Researcher: The target is the flagellar motor switch protein FliN from Cellvibrio.

Target sequence: MDTNVNSKEVSNIELDNLEPLSLGGKIVDSSKIALIQDVSVSLDVCIGSANVTVAELFELRKNSVLKLNAPSDAPVDLLLNGKVIARGNLVLVDENFGIQITDILD

Starting minibinder: SLRQRIRKYKTQIRAATELIQQSQRALRALRASGGPGAPEAILTVRLMIAIFKTVRAVVREQLRRALAEQ

The predicted pose of the binder on its target:
Amino acid sequence: MDTNVNSKEVSNIELDNLEPLSLGGKIVDSSKIALIQDVSVSLDVCIGSANVTVAELFELRKNSVLKLNAPSDAPVDLLLNGKVIARGNLVLVDENFGIQITDILD
Amino acid sequence: SLRQRIRKYKTQIRAATELIQQSQRALRALRASGGPGAPEAILTVRLMIAIFKTVRAVVREQLRRALAEQ
């Protein structure tokens, strides 16, 4: 229910209320968004990586465990078209994984 | 047609550039004013900038490829 309320409020109020000067108005021109809204991008979440040698790869078998370079409680990366643009907490949304964004990378 | 696609890509790049500029101005104003909700608003605008820059890069690559087909 918070998800439905949040998306409704975001679409109607919160974006319009991101005013530079406390005055009513749009941050961006919605007609320009319409021109690009159908462009496709890829979104990935990365929880970690590992550096291994080729010899180590050849030793892999069923039930092998590889340690990733990220602590289990570390923020995960959000990648847009392969570039990390944000970090956040890995969460559960219903029966799926989600990411709660906590920081934006420039 | 190829010409129509090139025209569309150029229009999309201009639009994304304007959206980036609008968002950057908004970000500077938010950082200067502060006030309630500013940290959440700043995060949202920074995410918008990252998205618009990514879209522009995608369309720039599409344009580059289309121009190479001429």
């Amino acid at each position: 229910m918070d998800t439905n309320v949040n998306s409704k409020e975001v679409s109607n109020i919160e974006l319009d209320n991101l005013e530079p000067l406390s005055l009513g108005g749009k941050i961006v021109d919605s007609s320009k968004i319409a021109l690009i809204q159908d462009v496709s991008v890829s979104l990935d979440v990365c929880i970690g990586s590992a550096n291994v040698t080729v010899a180590e790869l050849f030793e892999l078998r069923k039930n092998s465990v590889l340690k990733l370079n990220a602590p289990s409680d570390a923020p995960v990366d959000l990648l847009l078209n392969g570039k990390v643009i944000a970090r956040g907490n890995l969460v559960l949304v219903d029966e799926n994984f989600g990411i709660q964004i906590t920081d934006i990378l420039d | 047609s190829l010409r129509q696609r090139i025209r569309k890509y150029k229009t999309q790049i201009r639009a994304a550039t304007e959206l980036i500029q609008q968002s950057q101005r908004a970000l500077r104003a938010l950082r200067a004013s502060g006030g309630p909700g500013a940290p959440e608003a700043i995060l949202t605008v920074r995410l918008m900038i990252a998205i618009f820059k990514t879209v522009r890069a995608v369309v720039r690559e599409q344009l580059r490829r289309a121009l190479a087909e001429q």

Modeller: Nothing here is measured in a lab; every structure and every verdict on the interface is a computed prediction.

Researcher: What does L19Y+L43D do to the binder?

Modeller: It is predicted to bind far more weakly. In helix 1, L19 nestles against target V28, K32, I33 and I36. Tyrosine adds backbone hydrogen bonds but loses V28, and the salt bridge from binder E18 to target K32 disappears. In helix 2, D43 puts a charge against the target's hydrophobic I104. Either could be costly. The starting design remains the current lead, and changes only for a predicted improvement.

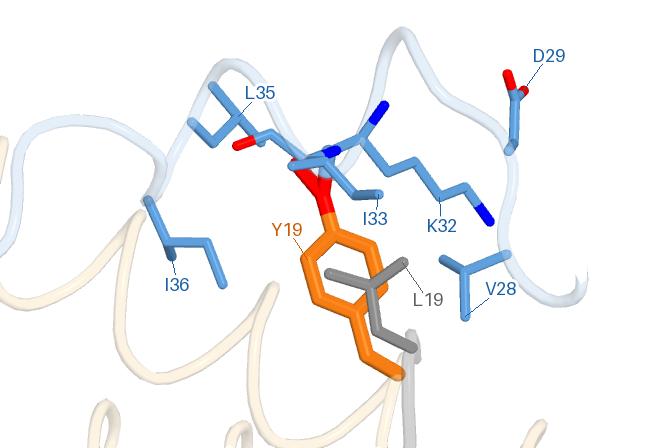
L19Y near target V28, K32, I33 and I36, with the old side chain gray, the new one orange and target residues blue. Each close-up shows one of several predicted models, with close polar atoms joined by dashes; the text goes by what most predictions agree on, which may be fewer bonds.

Researcher: And L43M+T54L?

Modeller: This candidate is predicted to impair binding severely. Methionine keeps target I104 and trades D103 for T102. In helix 2, T54 touches target L80 and N81, whereas leucine leaves N81 for I85, which binder A50 stops touching. The larger leucine may crowd that patch.

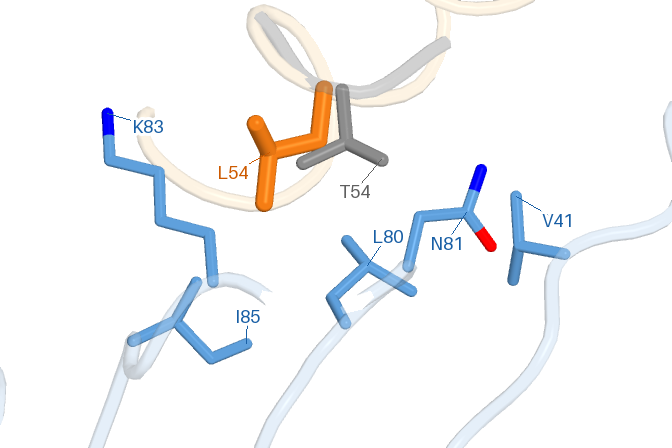
T54L beside target L80, N81 and I85.

Researcher: What about S23F+T44S?

Modeller: Predicted binding hardly changes. S23 only grazes target V28, while phenylalanine reaches target L18, L21 and V28. However, binder L19 and Q22 lose V28, Q22 loses its hydrogen bond, and S44 gives up threonine's contact with target L18. Gains and losses may cancel.

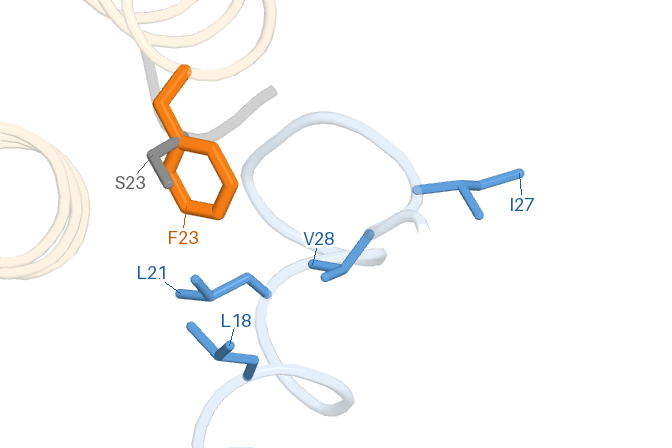
S23F with target L18, L21 and V28.

Researcher: How does T11V+A15Y fare?

Modeller: Much weaker binding is predicted. Valine sits more closely on target L35, and tyrosine keeps alanine's partners, target K32 and L35. The contacts don't explain the drop, though a large ring may fit poorly where the helices approach.

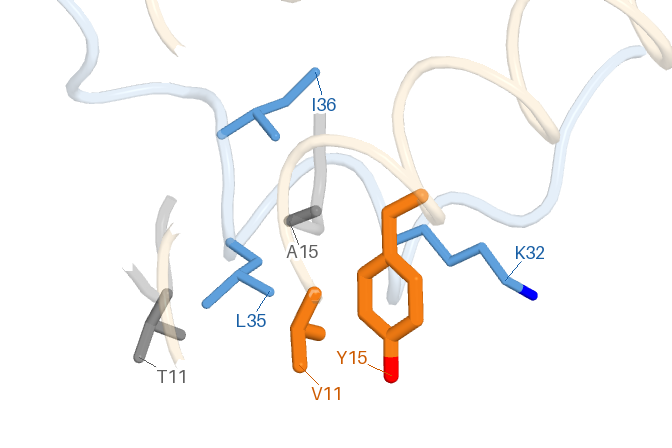
T11V+A15Y facing target K32, L35 and I36.

Researcher: What happens with L47S+V55T?

Modeller: It is predicted to bind far more weakly, and cannot be placed reliably on the target. L47 originally covers target I104, and V55 meets I36 and V39. Both substitutions put hydroxyls where hydrocarbon meets hydrocarbon, probably weakening helix 2's hydrophobic face.

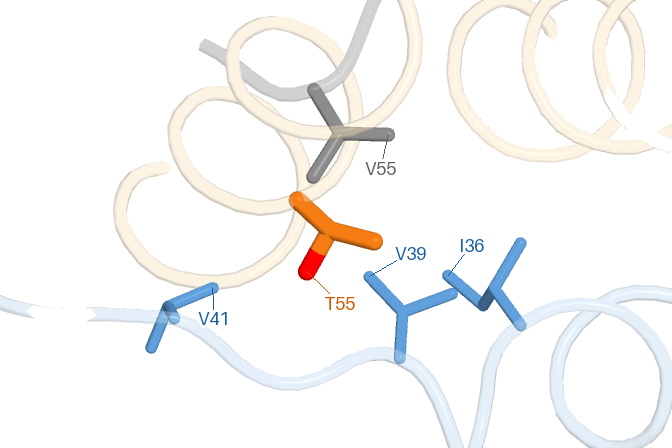
V55T near target I36, V39 and V41.

Researcher: And L30S+V58T?

Modeller: Predicted binding stays about level. Neither residue at binder position 30 holds a target contact. T58 keeps valine's contact with target V39 and adds a hydrogen bond to N81, so a polar partner may make the hydroxyl tolerable.

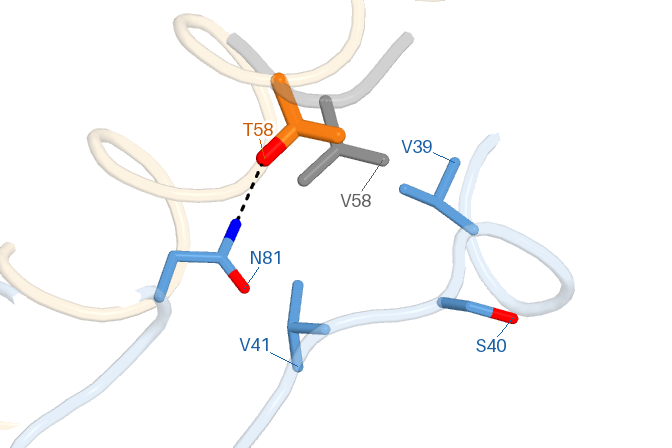
V58T between target V39 and N81.

Researcher: What does V55I do alone?

Modeller: It makes no real difference to predicted binding. Isoleucine meets the same target I36 and V39, suggesting room for an extra carbon. Binder K8 and Q12 gain polar contacts with target D38, without evident benefit.

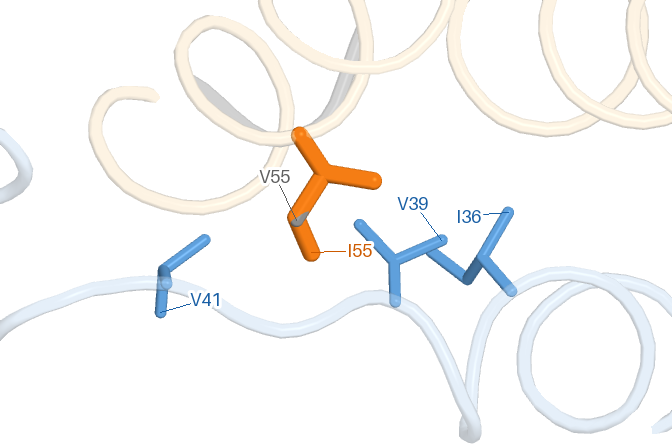
V55I against target I36 and V39.

Researcher: How about A41T?

Modeller: The prediction is essentially unchanged. Alanine has no lasting target contact, and threonine reaches target L23, in a loop. That contact apparently adds little.

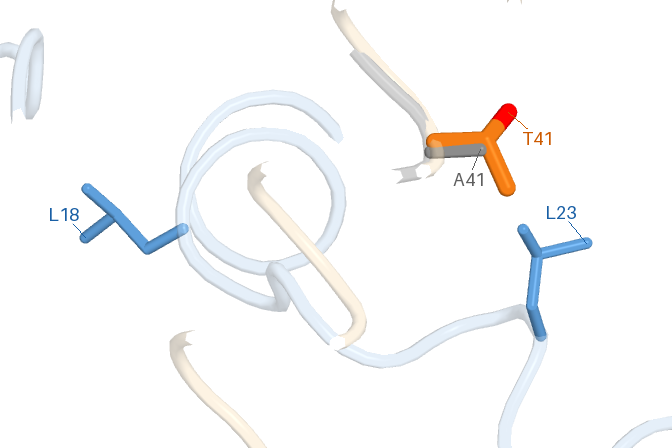
A41T with target L18 and L23.

Researcher: Where does Q12N+V45S land?

Modeller: It is predicted to impair binding sharply. Q12 hydrogen-bonds to the backbone of target L35 and rests on I36; asparagine, one carbon shorter, merely brushes them. S45 loses valine's faint touch on target I27, and binder M48 leaves target V28. Glutamine's reach may matter, but the substitutions aren't separated.

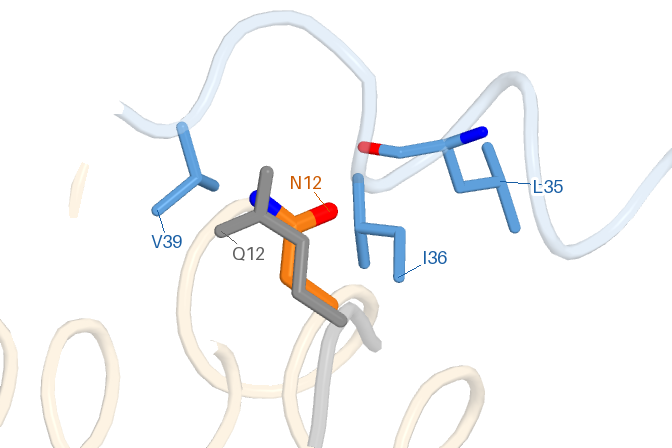
Q12N beside target L35 and I36.

Researcher: What about L19R+Q22E?

Modeller: This candidate is predicted to bind much more weakly. Arginine abandons target V28, I33 and I36 and brings its positive charge close to K32. E22 forms a salt bridge with K32, but binder E18 loses its own, and Q22's hydrogen bond to the target D29 backbone is gone. Charge seems a poor replacement for leucine's hydrophobic fit.

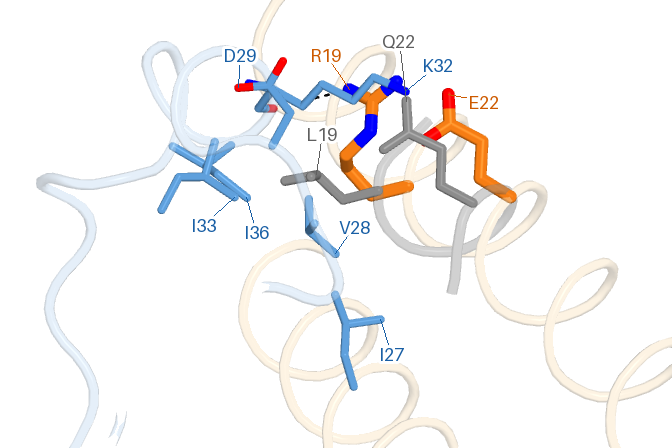
L19R+Q22E around target V28, D29, K32, I33 and I36.

Researcher: And Y9F?

Modeller: Predicted binding holds steady. Neither ring keeps contact with the target, so the hydroxyl is probably dispensable.

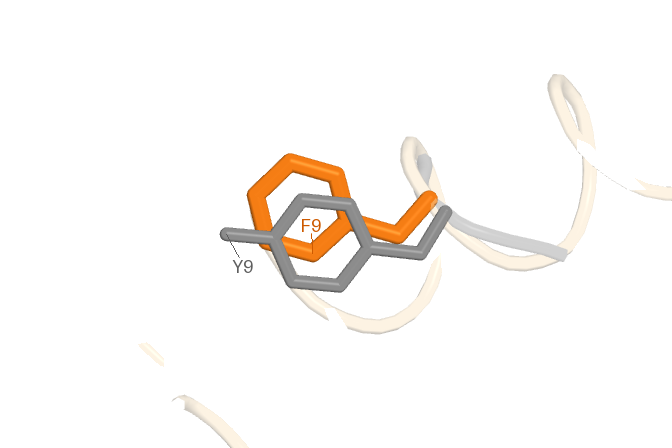
Y9F, with no target residue close enough to draw.

Researcher: What comes of A50I?

Modeller: It is predicted to bind more tightly. Alanine touches only target I85, while isoleucine also reaches D106, though binder L43 loses target D103. The larger hydrophobic side chain plausibly fills spare room beside the I85 strand. A50I becomes the current lead and is carried forward.

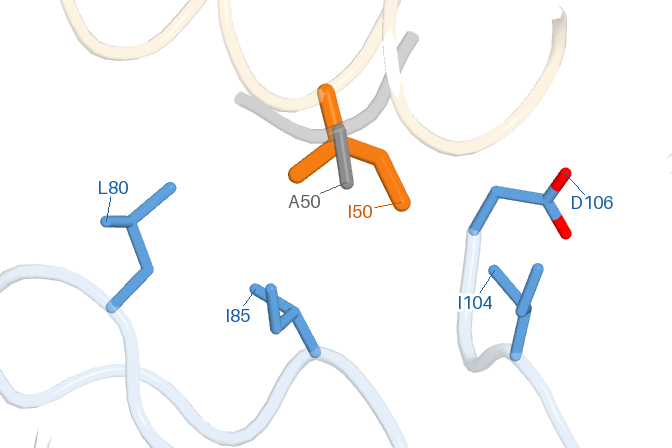
A50I among target L80, I85, I104 and D106.

Researcher: How does I51E compare with that lead?

Modeller: A large loss of binding is predicted. I51 only skims target L80, but glutamate holds no contact, the binder shifts, and its L43 leaves target I104. A charge is probably unwelcome amid this hydrophobic face.

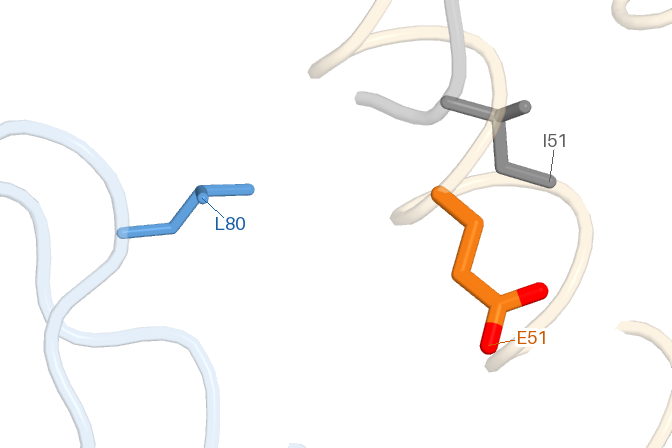
I51E near target L80.

Researcher: And Q12V+Q22W?

Modeller: The pair is predicted to impair binding heavily. Both glutamines' hydrogen bonds, to the target L35 and D29 backbone, disappear, and valine cannot make one with its side chain. Tryptophan lies on target K26 and V28, but the binder moves, and its L19 and M48 lose V28. Added bulk apparently doesn't replace those anchors.

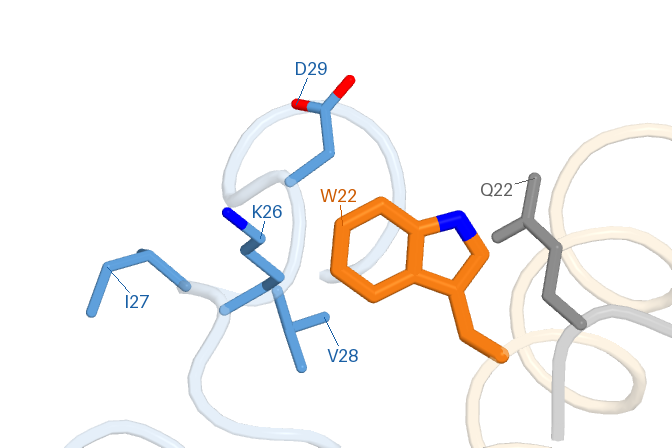
Q22W by target K26, V28 and D29.

Researcher: What does M48A+V55L give?

Modeller: It is predicted to bind more weakly. M48 reaches target G24 and V28, whereas alanine only grazes L21, and binder Q22 also loses V28. L55 keeps target I36 and V39. Uncovering V28 is the likelier cost, though leucine's shape may contribute.

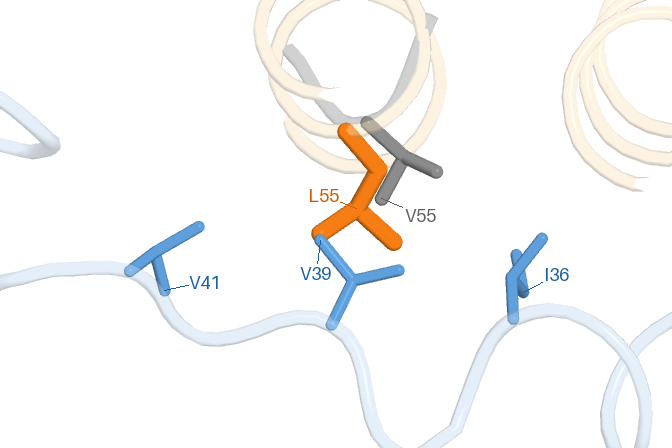
V55L facing target I36 and V39.

Researcher: How about Q12M+T54V?

Modeller: Predicted binding weakens. Methionine lacks glutamine's hydrogen bond to target L35, and binder V59 loses target V39. V54 keeps threonine's partners, target L80 and N81. Every replacement of Q12 loses that bond and fares worse, which suggests it matters, although each comes with another substitution.

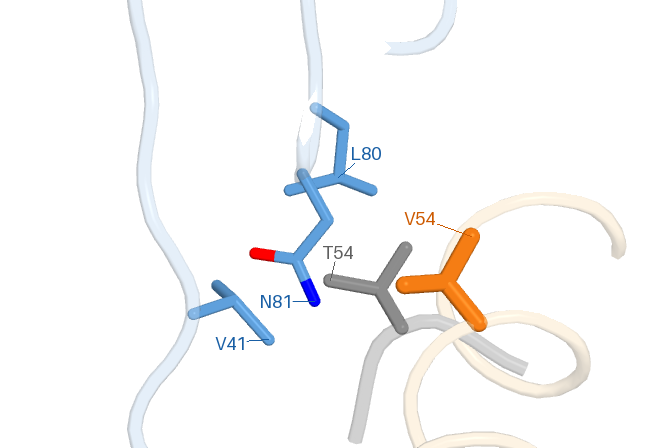
T54V beside target L80 and N81.

Researcher: And E40L+L43M?

Modeller: This candidate is predicted to improve binding and becomes the current lead. Flexible methionine keeps leucine's contact with target I104 and adds T102. Neither glutamate nor leucine at binder position 40 holds a target contact, but the credit can't be assigned to either substitution. The gain does cast suspicion on T54L in the earlier L43M pairing.

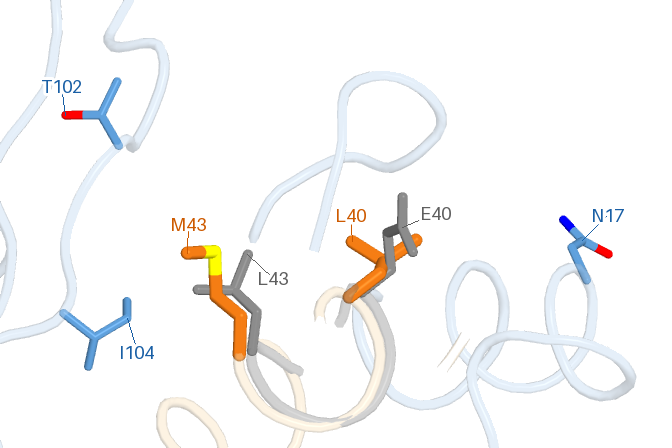
E40L+L43M near target N17, T102 and I104.

Researcher: Which design is best overall?

Modeller: The one carrying E40L+L43M+A50I, which has a confidently modelled interface and is predicted to bind more tightly than the start.

Final sequence: SLRQRIRKYKTQIRAATELIQQSQRALRALRASGGPGAPLAIMTVRLMIIIFKTVRAVVREQLRRALAEQ

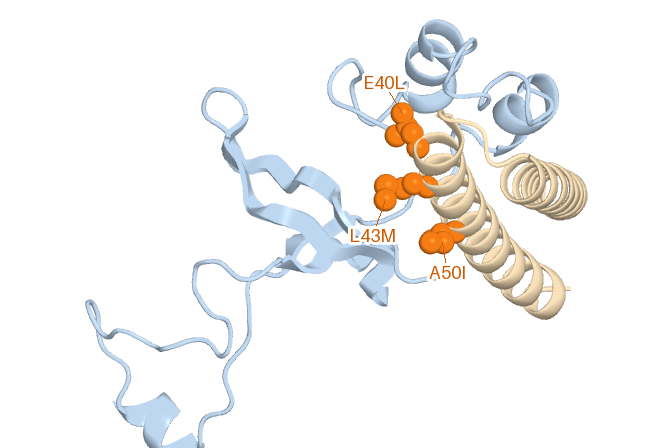
The final complex, with the target pale blue, the binder pale orange and side chains that differ from the start as orange spheres.

Researcher: What does this target want from a binder?

Modeller: The predictions favor a hydrophobic face with a few polar anchors, though most evidence comes from paired substitutions. On helix 1, they favor small A15 and aliphatic L19 against the target's K32 to I36 stretch, Q12 and Q22 bonding to its backbone, and E18 pairing with its K32. On helix 2, they favor M43 and L47 over target I104, long M48 on V28, I50 on I85, nonpolar I51 and compact T54 near L80, and valine or isoleucine at 55 against I36 and V39.

They disfavor charge at binder position 51, and probably charge at 19 or 43, rings at 15, 19 or 22, hydroxyls at 47 and 55 together, and replacing Q12.